The target was a glutaredoxin domain-containing protein from Verrucomicrobiota.

Target sequence: MKVYLYEKCGTCRKALKWLDERGIAYEAIPIRETPPNKSILKKMLQAKDGQRKKLFNTSSKDYRDPEVKDRLPLLTDDEAVALLASRGNLIKRPFVLDGEVALVGFKEDEWKAALGK

Starting nanobody (VHH), numbered sequentially along the chain rather than by an antibody scheme: QVQLVESGGALVQPGGSLRLSCAASGFTLSNSFSSWYRQAPGKEREWVAAIFVSNGIISYEDSVKGRFTISRDDARNTVYLQMNSLKPEDTAVYYCARAQKRKDQASRYWGQGTQVTVSS

Predicted structure:
């Protein structure tokens, strides 16, 4: 299972600890250097019922740029996905897309339900 | 009135180059998000490239990355798409699009399109 994450992110560390405690194998991918590609981001957007804001790291400096924050409703899905793919810091982490598993951010109830552990 | 006009479409051989232009009137590019789309015969319109005005972010569809370059000229109120190493699969009608917010109104505008044909 591939997990796109930033190792210095507290939420990412919580998610990895949760996986380790359950013996769930994963491959950590540095989200800033190797962001999910456009195809992966499109699939995640569909899994989140087209709710673009769920994919954005809203606490980041890059998100607080008015070109992103105030203009997100003006973009098409393709444009929003292109923006996310161009700046890994904009993407909410940890990020997991593996079969039917579609997880963005860490919430224990969501991770338990998706991974069945 | 706001108007976008594409130009520069032509018939070219494989490996050739074209530069498309998207001239805007009735609004200023400096406060807008600009993008290029294309629609091949029998296919859905697909996103090609985008330029985000204030933060300098540029993004490309994977199949054109390294061959196409989007740019802007604020003085001429124009966005360009430089297309190099053209392939038959690049044959399409190319559309420019602009999204902007004026006062409290959000708007999205499309040009009429320009035909690019890549054929031997």
């Amino acid at each position: 299972m591939k997990v796109y994450l930033y190792e210095k992110c507290g939420t990412c560390r919580k998610a990895l600890k949760w996986l380790d405690e359950r013996g769930i194998a994963y491959e950590a991918i540095p989200i800033r250097e190797t962001p999910p590609n456009k195809s992966i981001l499109k699939k995640m957007l569909q899994a989140k019922d087209g709710q673009r804001k769920k994919l954005f790291n809203t606490s980041s400096k890059d998100y607080r740029d008015p070109e992103v924050k105030d203009r997100l409703p003006l973009l098409t899905d393709d444009e929003a996905v292109a923006l996310l793919a161009s700046r890994g810091n904009l993407i909410k982490r940890p990020f997991v897309l593996d079969g039917e598993v579609a997880l963005v951010g860490f919430k224990e109830d969501e991770w338990k339900a998706a991974l069945g552990k | 009135q706001v108007q976008l006009v594409e130009s520069g479409g032509a018939l070219v051989q494989p490996g050739g180059s074209l530069r498309l232009s998207c001239a805007a009137s009735g609004f200023t590019l400096s406060n807008s998000f600009s993008s290029w789309y294309r629609q091949a015969p029998g296919k859905e319109r697909e996103w090609v490239a985008a330029i985000f005005v204030s933060n300098g972010i540029i993004s490309y569809e994977d199949s054109v990355k390294g061959r196409f370059t989007i740019s802007r000229d604020d003085a001429r109120n124009t966005v360009y798409l430089q297309m190099n190493s053209l392939k038959p699969e690049d044959t399409a009608v190319y559309y420019c699009a602009r999204a902007q917010k004026r006062k409290d109104q959000a708007s999205r505008y499309w040009g009429q399109g320009t035909q690019v044909t890549v054929s031997s």

All structures and outcomes below came from computational prediction, and nothing was measured in a laboratory.

The first mutant of the nanobody carried V53K+R108Q. In the starting design, which served as the initial reference, Val53 in CDR2 grazed the target's Glu67, and Arg108 in CDR3 formed a salt bridge with the target's Glu79. The pair was predicted to be harmful and was dropped. The mutant could not be placed on the target with confidence. Losing the positive charge opposite Glu79 was a plausible cause, but the two replacements were not tested separately.

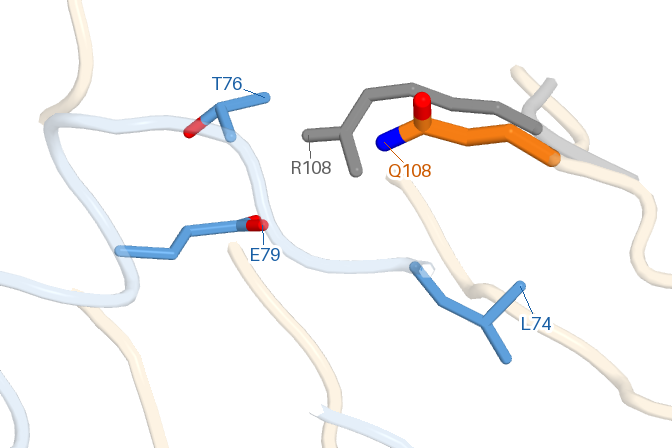
R108Q near the target's Leu74, Thr76 and Glu79, with the old side chain in gray, the new one in orange and target residues in blue. These views use one predicted model apiece and draw its polar contacts as dashes; the text follows the consensus of the predictions, so the two can differ.

G56R added a long, positive side chain at a CDR2 position where glycine had made no lasting contact. This replacement was predicted to be helpful, and the mutant became the reference. Arg56 formed salt bridges with the target's Asp65 and Glu67, and the binder's Ser30 gained a backbone hydrogen bond to the target's Arg71. Arginine probably supplied both the reach and the charge to engage this acidic loop.

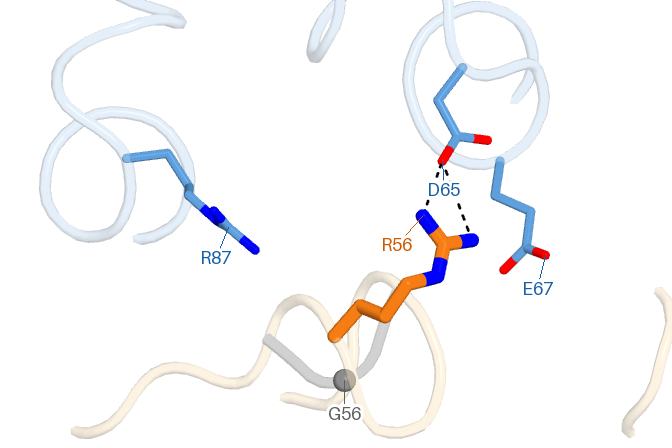
G56R with the target's Asp65, Glu67 and Arg87.

S32A+S35R changed two CDR1 serines. Ser32 had made a backbone hydrogen bond to the target's Arg71, and Ser35 a hydrogen bond to the target's Glu79. The prediction was that the pair was very harmful, so the reference stood. No reliable pose emerged. Arginine might have been too bulky for the space beside Glu79, although this mutant alone could not assign the blame.

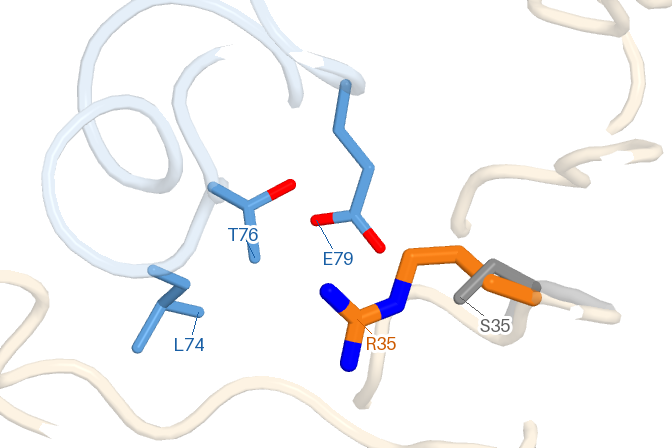
S35R laid onto the reference pose, with the target's Leu74, Thr76 and Glu79.

In CDR3, Q100L replaced a glutamine that only brushed the target's Leu74. It was predicted to be harmful and was not kept. Leu100 touched Leu74 just as lightly, so the more hydrophobic side chain brought no new packing. The contacts did not explain the loss.

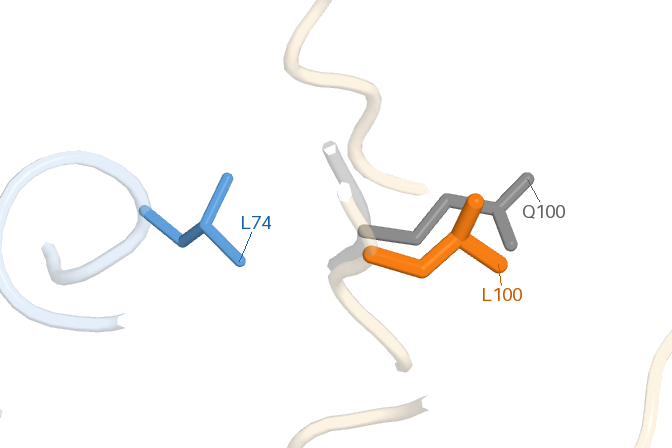
Q100L beside the target's Leu74.

I57T altered a CDR2 isoleucine that lay against the target's Leu83 and Arg87. The computed effect was strongly harmful, and Ile57 stayed. With no trustworthy pose for the mutant, the reason could only be inferred: the smaller, more polar threonine probably made a poor cover for Leu83 and the aliphatic part of Arg87.

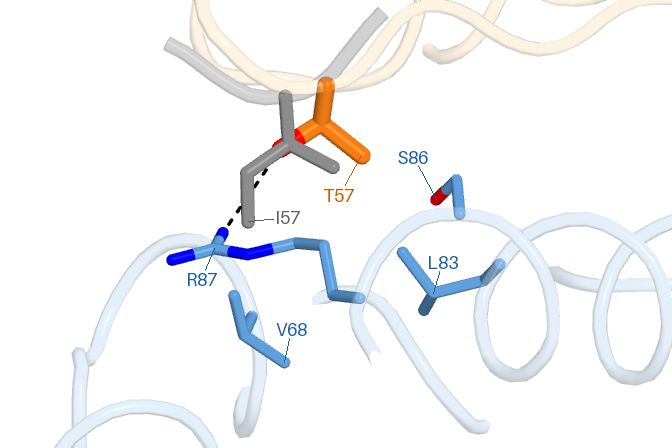
I57T with the target's Val68, Leu83, Ser86 and Arg87.

The next mutant was N55L+A106P. Asn55 in CDR2 had no consistent partner, while Ala106 in CDR3 just reached the target's Leu74. Together the replacements were predicted to be very helpful, and both entered the reference. Leu55 packed against the target's Asp62 and Asp65 and made backbone hydrogen bonds to its Glu67 and Arg87, while Pro106 settled onto Leu74. The binder's Asn31 and Phe33 gained contacts with the target's Arg71, and Val53 gained a backbone hydrogen bond to Glu67. In exchange, the binder's Ser30 lost its bond to Arg71, and Phe52 lost its packing against the target's Glu79 and Ala82. Added nonpolar contact and a stiffer CDR3 could both have contributed, but neither replacement could be credited alone.

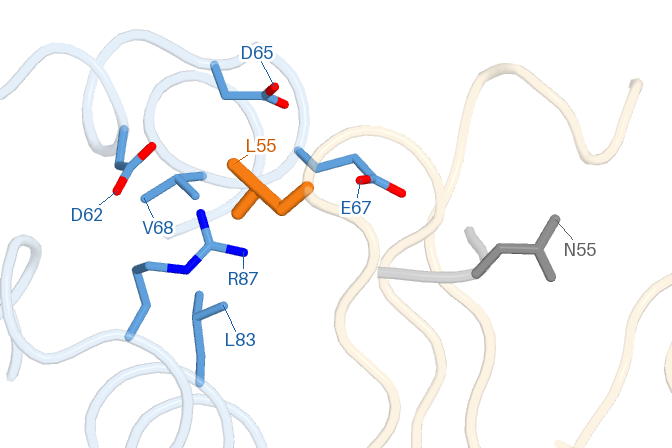
N55L, with the old binder laid onto the new pose, among the target's Asp62, Asp65, Glu67 and Arg87.

F52I exchanged a CDR2 aromatic ring, which rested on the target's Leu83, for a branched aliphatic side chain. Predicted to be harmful, it was set aside. Ile52 still met Leu83, but the binder's Val53 and Ser54 lost their backbone hydrogen bonds to the target's Glu67, with Ser54 bonding through its side chain instead. The binder's Phe33 also came away from the target's Arg71. The ring may have helped to hold the neighboring loop residues in position.

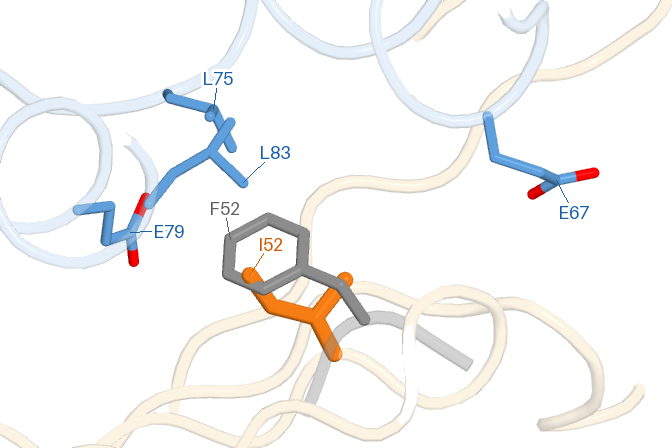
F52I with the target's Glu67, Leu75, Glu79 and Leu83.

S35N+S54H enlarged two serines. Ser35 had been hydrogen-bonded to the target's Glu79, while Ser54 in CDR2 had bonded to the target's Asp65 and met Glu67 through both packing and a backbone hydrogen bond. The pair was predicted to be harmless but offered no gain, and the reference was unchanged. Asn35 kept the bond to Glu79 and packed against it, whereas His54 retained only the packing with Glu67. The binder's Leu55 shifted from Asp65 toward the target's Val68 and Leu83, and both it and Val53 lost backbone bonds to Glu67. The binder's Ser59 gained a hydrogen bond to the target's Ser86. Gains and losses seemed to cancel.

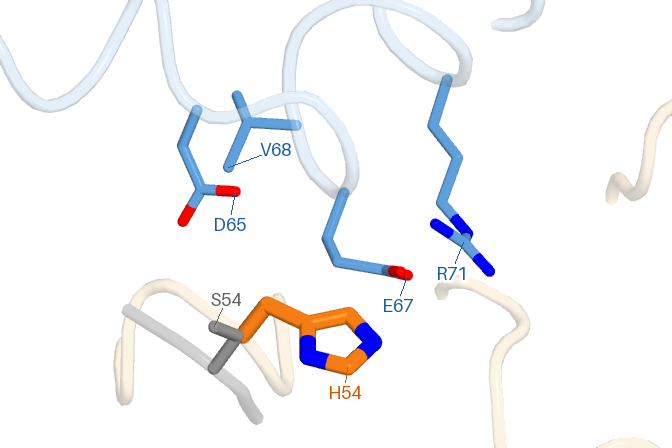
S54H with the target's Asp65, Glu67, Val68 and Arg71.

S107G removed a CDR3 side chain at a position that skimmed the target's Leu74. The prediction was essentially unchanged, and the replacement was not adopted. Gly107 stayed in marginal contact, while the neighboring Pro106 lost its packing against Leu74, apparently at little cost.

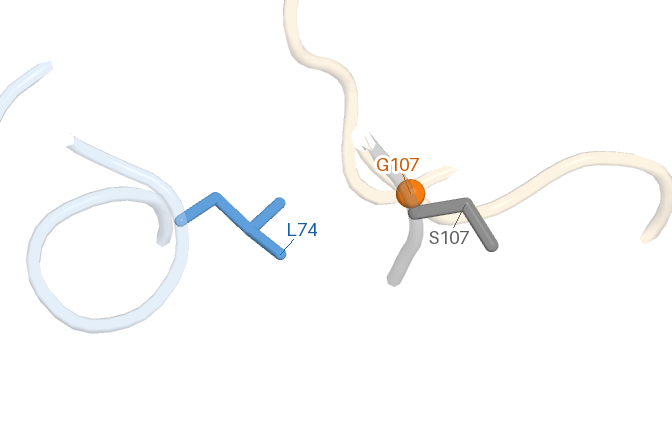
S107G beside the target's Leu74.

A99I enlarged a CDR3 alanine that already sat against the target's Leu74. It was predicted to be helpful and was carried into the reference. Ile99 spanned the target's Arg71, Leu74 and Leu75, although the binder's Phe33 lost contact with Arg71 and Leu55 lost its backbone bond to the target's Glu67. The larger hydrophobic side chain probably filled space over the two leucines that alanine had left open.

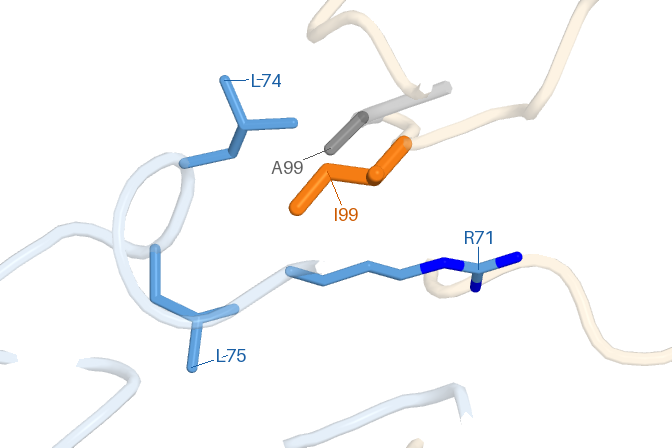
A99I with the target's Arg71, Leu74 and Leu75.

I58K put a charge in place of a CDR2 isoleucine with no regular target contact. The computed effect was neutral, so the reference kept Ile58. Lys58 found no partner either, and the binder's Phe52 lost its packing against the target's Leu75. Unlike its neighbor at 57, this position appeared to lie outside the interface.

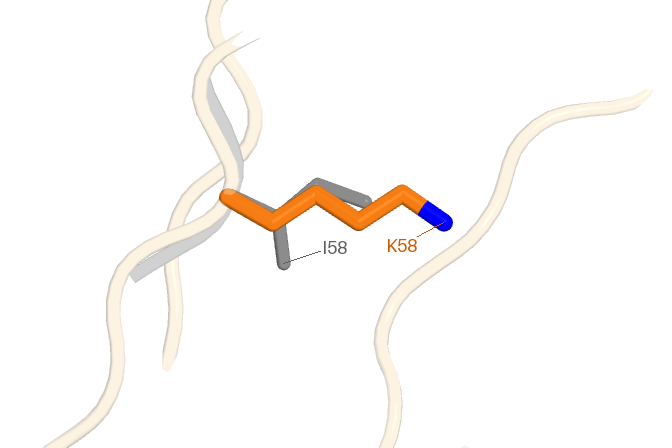
I58K, with no target residue near enough to be drawn.

L29S+S107E combined a replacement at Leu29 in CDR1, which had no persistent contact, with one at Ser107, on the fringe of the target's Leu74. This mutant was predicted to be neither helpful nor harmful and was not retained. Ser29 stayed clear of the target, Glu107 only grazed Leu74, and the binder's Leu55 lost its packing against the target's Asp62. Both replaced positions seemed peripheral.

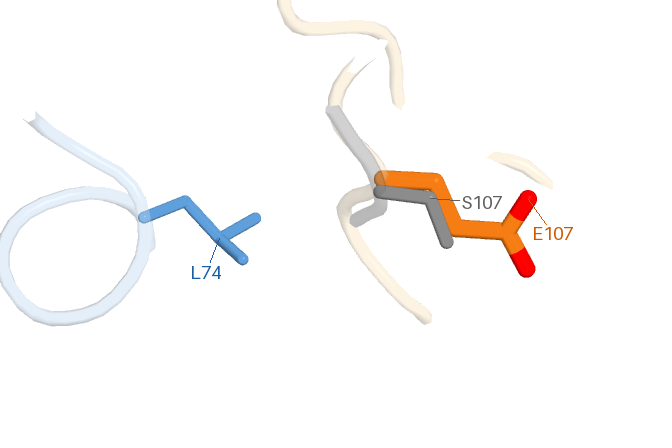
S107E, from L29S+S107E, beside the target's Leu74.

S107E was then made alone, again replacing the serine that brushed the target's Leu74. It too was predicted to be harmless, without improving on the reference. Glu107 kept the same faint contact and nothing else changed, which suggested that the added charge had no partner within reach.

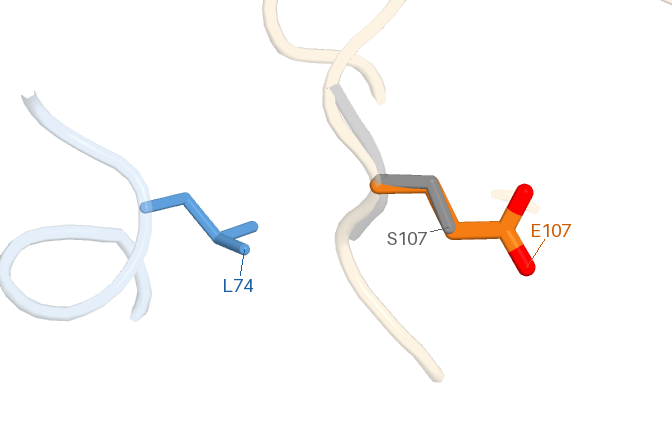
S107E as a single replacement, with the target's Leu74.

N31S shortened a CDR1 residue that made a backbone hydrogen bond to the target's Arg71. Little difference was predicted, and Asn31 remained. Ser31 had no stable contact with the target, so that bond was probably dispensable.

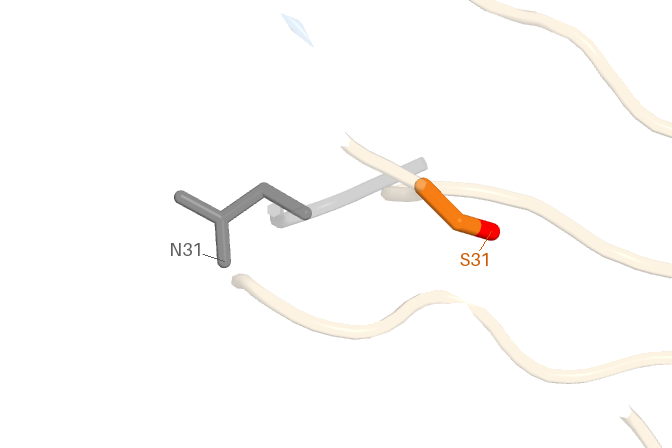
N31S, with the old binder laid onto the new pose and no target residue close enough to show.

S35E placed an acid where serine had hydrogen-bonded to the target's Glu79. The replacement was predicted to be severely harmful and was rejected. Glu35 packed against the target's Arg71 and formed a salt bridge with it, but also sat close to the like charge of Glu79. The binder's Phe33 lost its packing with the target's Leu75 and Glu79, and framework Tyr37 lost its hydrogen bond to the target's Thr76. New contacts arose from the binder's Trp47, Ile51 and Phe52 to the target's Glu79, Arg71 and Glu67, respectively. Repulsion from Glu79 and the rearrangement around it probably outweighed the new salt bridge.

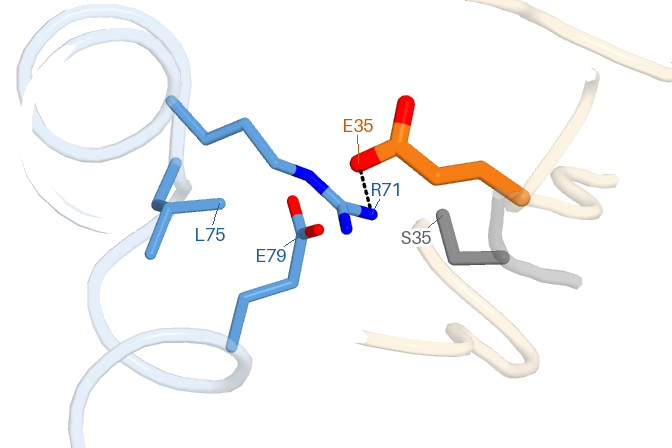
S35E with the target's Arg71, Leu75 and Glu79.

R102D+S107E made CDR3 more acidic. Arg102 had no steady partner, and Ser107 lay at the edge of the target's Leu74. The pair came out as neutral in the prediction, leaving the reference in place. Asp102 did not engage the target and Glu107 barely reached Leu74, so charge at these positions appeared to matter little.

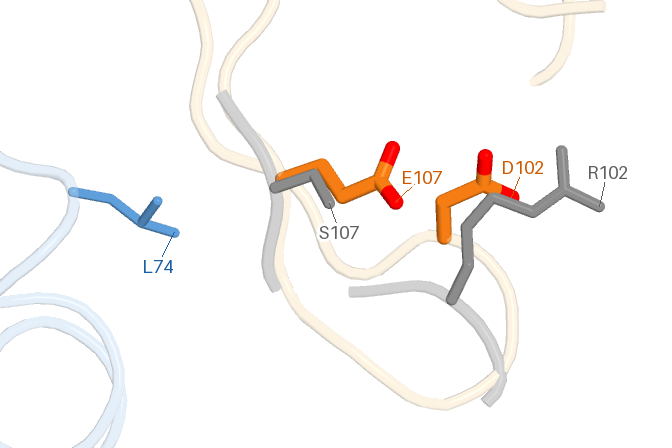
R102D+S107E with the target's Leu74.

In S34G+R108P, the first replacement fell on a CDR1 serine with no sustained contact. The second removed Arg108, which had paired with the target's Glu79 and hydrogen-bonded to the backbone of its Leu74. A strongly harmful effect was predicted, and the mutant was discarded. Gly34 made no regular contact, and Pro108 only grazed the target's Thr76. The binder's Ile99 came off the target's Arg71 and Pro106 came off Leu74, while Leu55 gained packing with the target's Val68. Loss of the arginine's bonds and a proline-distorted CDR3 were likely causes, though glycine at 34 could also have loosened the binder.

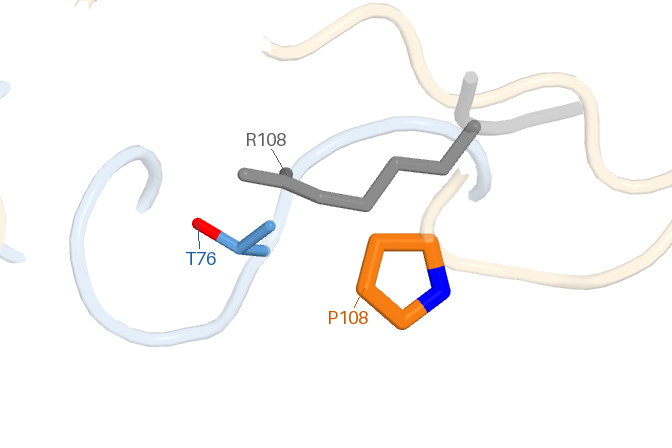
R108P, with the old binder laid onto the new pose, near the target's Thr76.

S35A removed the hydroxyl through which Ser35 bonded to the target's Glu79. It was predicted to be harmless, with no advantage, and serine was kept. Ala35 made only slight contact with Glu79, which suggested that the hydrogen bond itself contributed little.

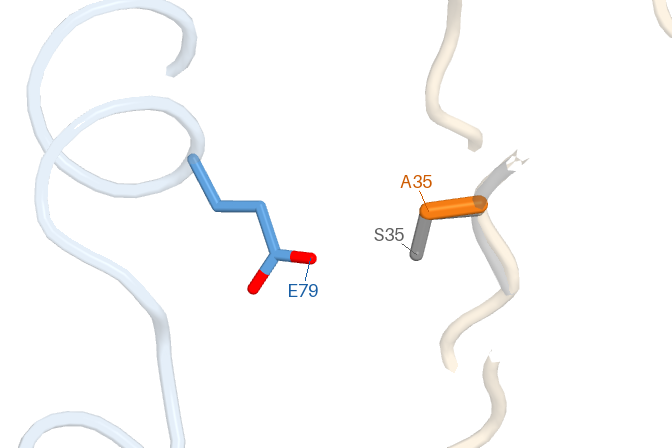
S35A beside the target's Glu79.

S35R, now on its own, put a positive side chain in place of the same serine opposite the target's Glu79. It was predicted to be very harmful, and the reference held. No dependable pose was obtained. Since alanine was tolerated here, as was asparagine in a double mutant, arginine was probably too large despite its complementary charge. This replacement alone was enough to account for the earlier result with S32A+S35R.

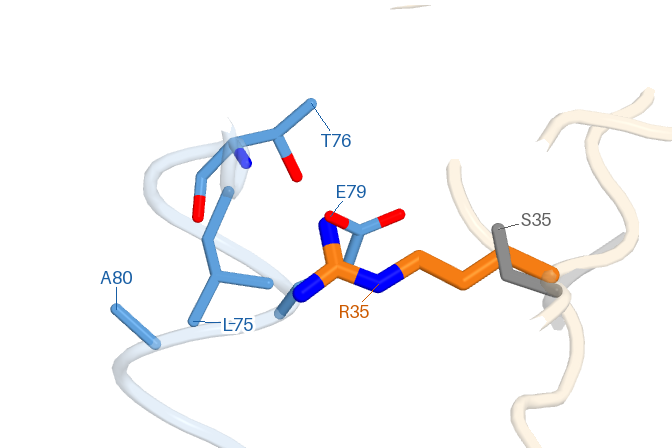
S35R laid onto the reference pose, with the target's Leu75, Thr76, Glu79 and Ala80.

The best design overall was the last reference, G56R+N55L+A106P+A99I. Taken together, these replacements were predicted to be very helpful relative to the start, and the interface was modelled with confidence.

Final sequence: QVQLVESGGALVQPGGSLRLSCAASGFTLSNSFSSWYRQAPGKEREWVAAIFVSLRIISYEDSVKGRFTISRDDARNTVYLQMNSLKPEDTAVYYCARIQKRKDQPSRYWGQGTQVTVSS

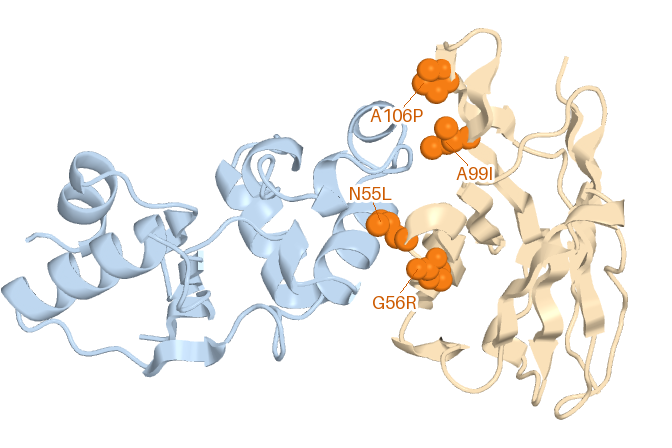
The whole final complex, with the target in pale blue, the binder in pale orange and the side chains that differ from the start as orange spheres.

Against this target, the predictions favored a binder that paired with two acidic sites and covered the nonpolar surface nearby. At the target's Asp65 and Glu67 loop, they favored a long, positive side chain at binder position 56, alongside hydrogen bonds from Val53 and Ser54. At the target's Glu79, they favored keeping the binder's Arg108, although it was only ever replaced in double mutants. Binder position 35, facing the same glutamate, suited a small or modest uncharged residue such as serine, alanine or asparagine.

For packing, the predictions favored the binder's Ile99 over the target's Leu74 and Leu75, an aromatic Phe52 against its Leu75 and Leu83, and Ile57 by its Ser86 and Arg87. The binder's Leu55 and Pro106 were favored as a pair. Its Phe33, Tyr37 and Trp47 also lined the final interface, and its own Asp62 formed a salt bridge with the target's Lys38, but none of these was varied.

The replacements tried at binder positions 29, 31, 58, 102 and 107 made little predicted difference. The predictions weighed most heavily against glutamate or arginine at 35, threonine at 57, and glycine at 34 combined with proline at 108. Less severely, they disfavored isoleucine at 52, leucine at 100, and lysine at 53 combined with glutamine at 108.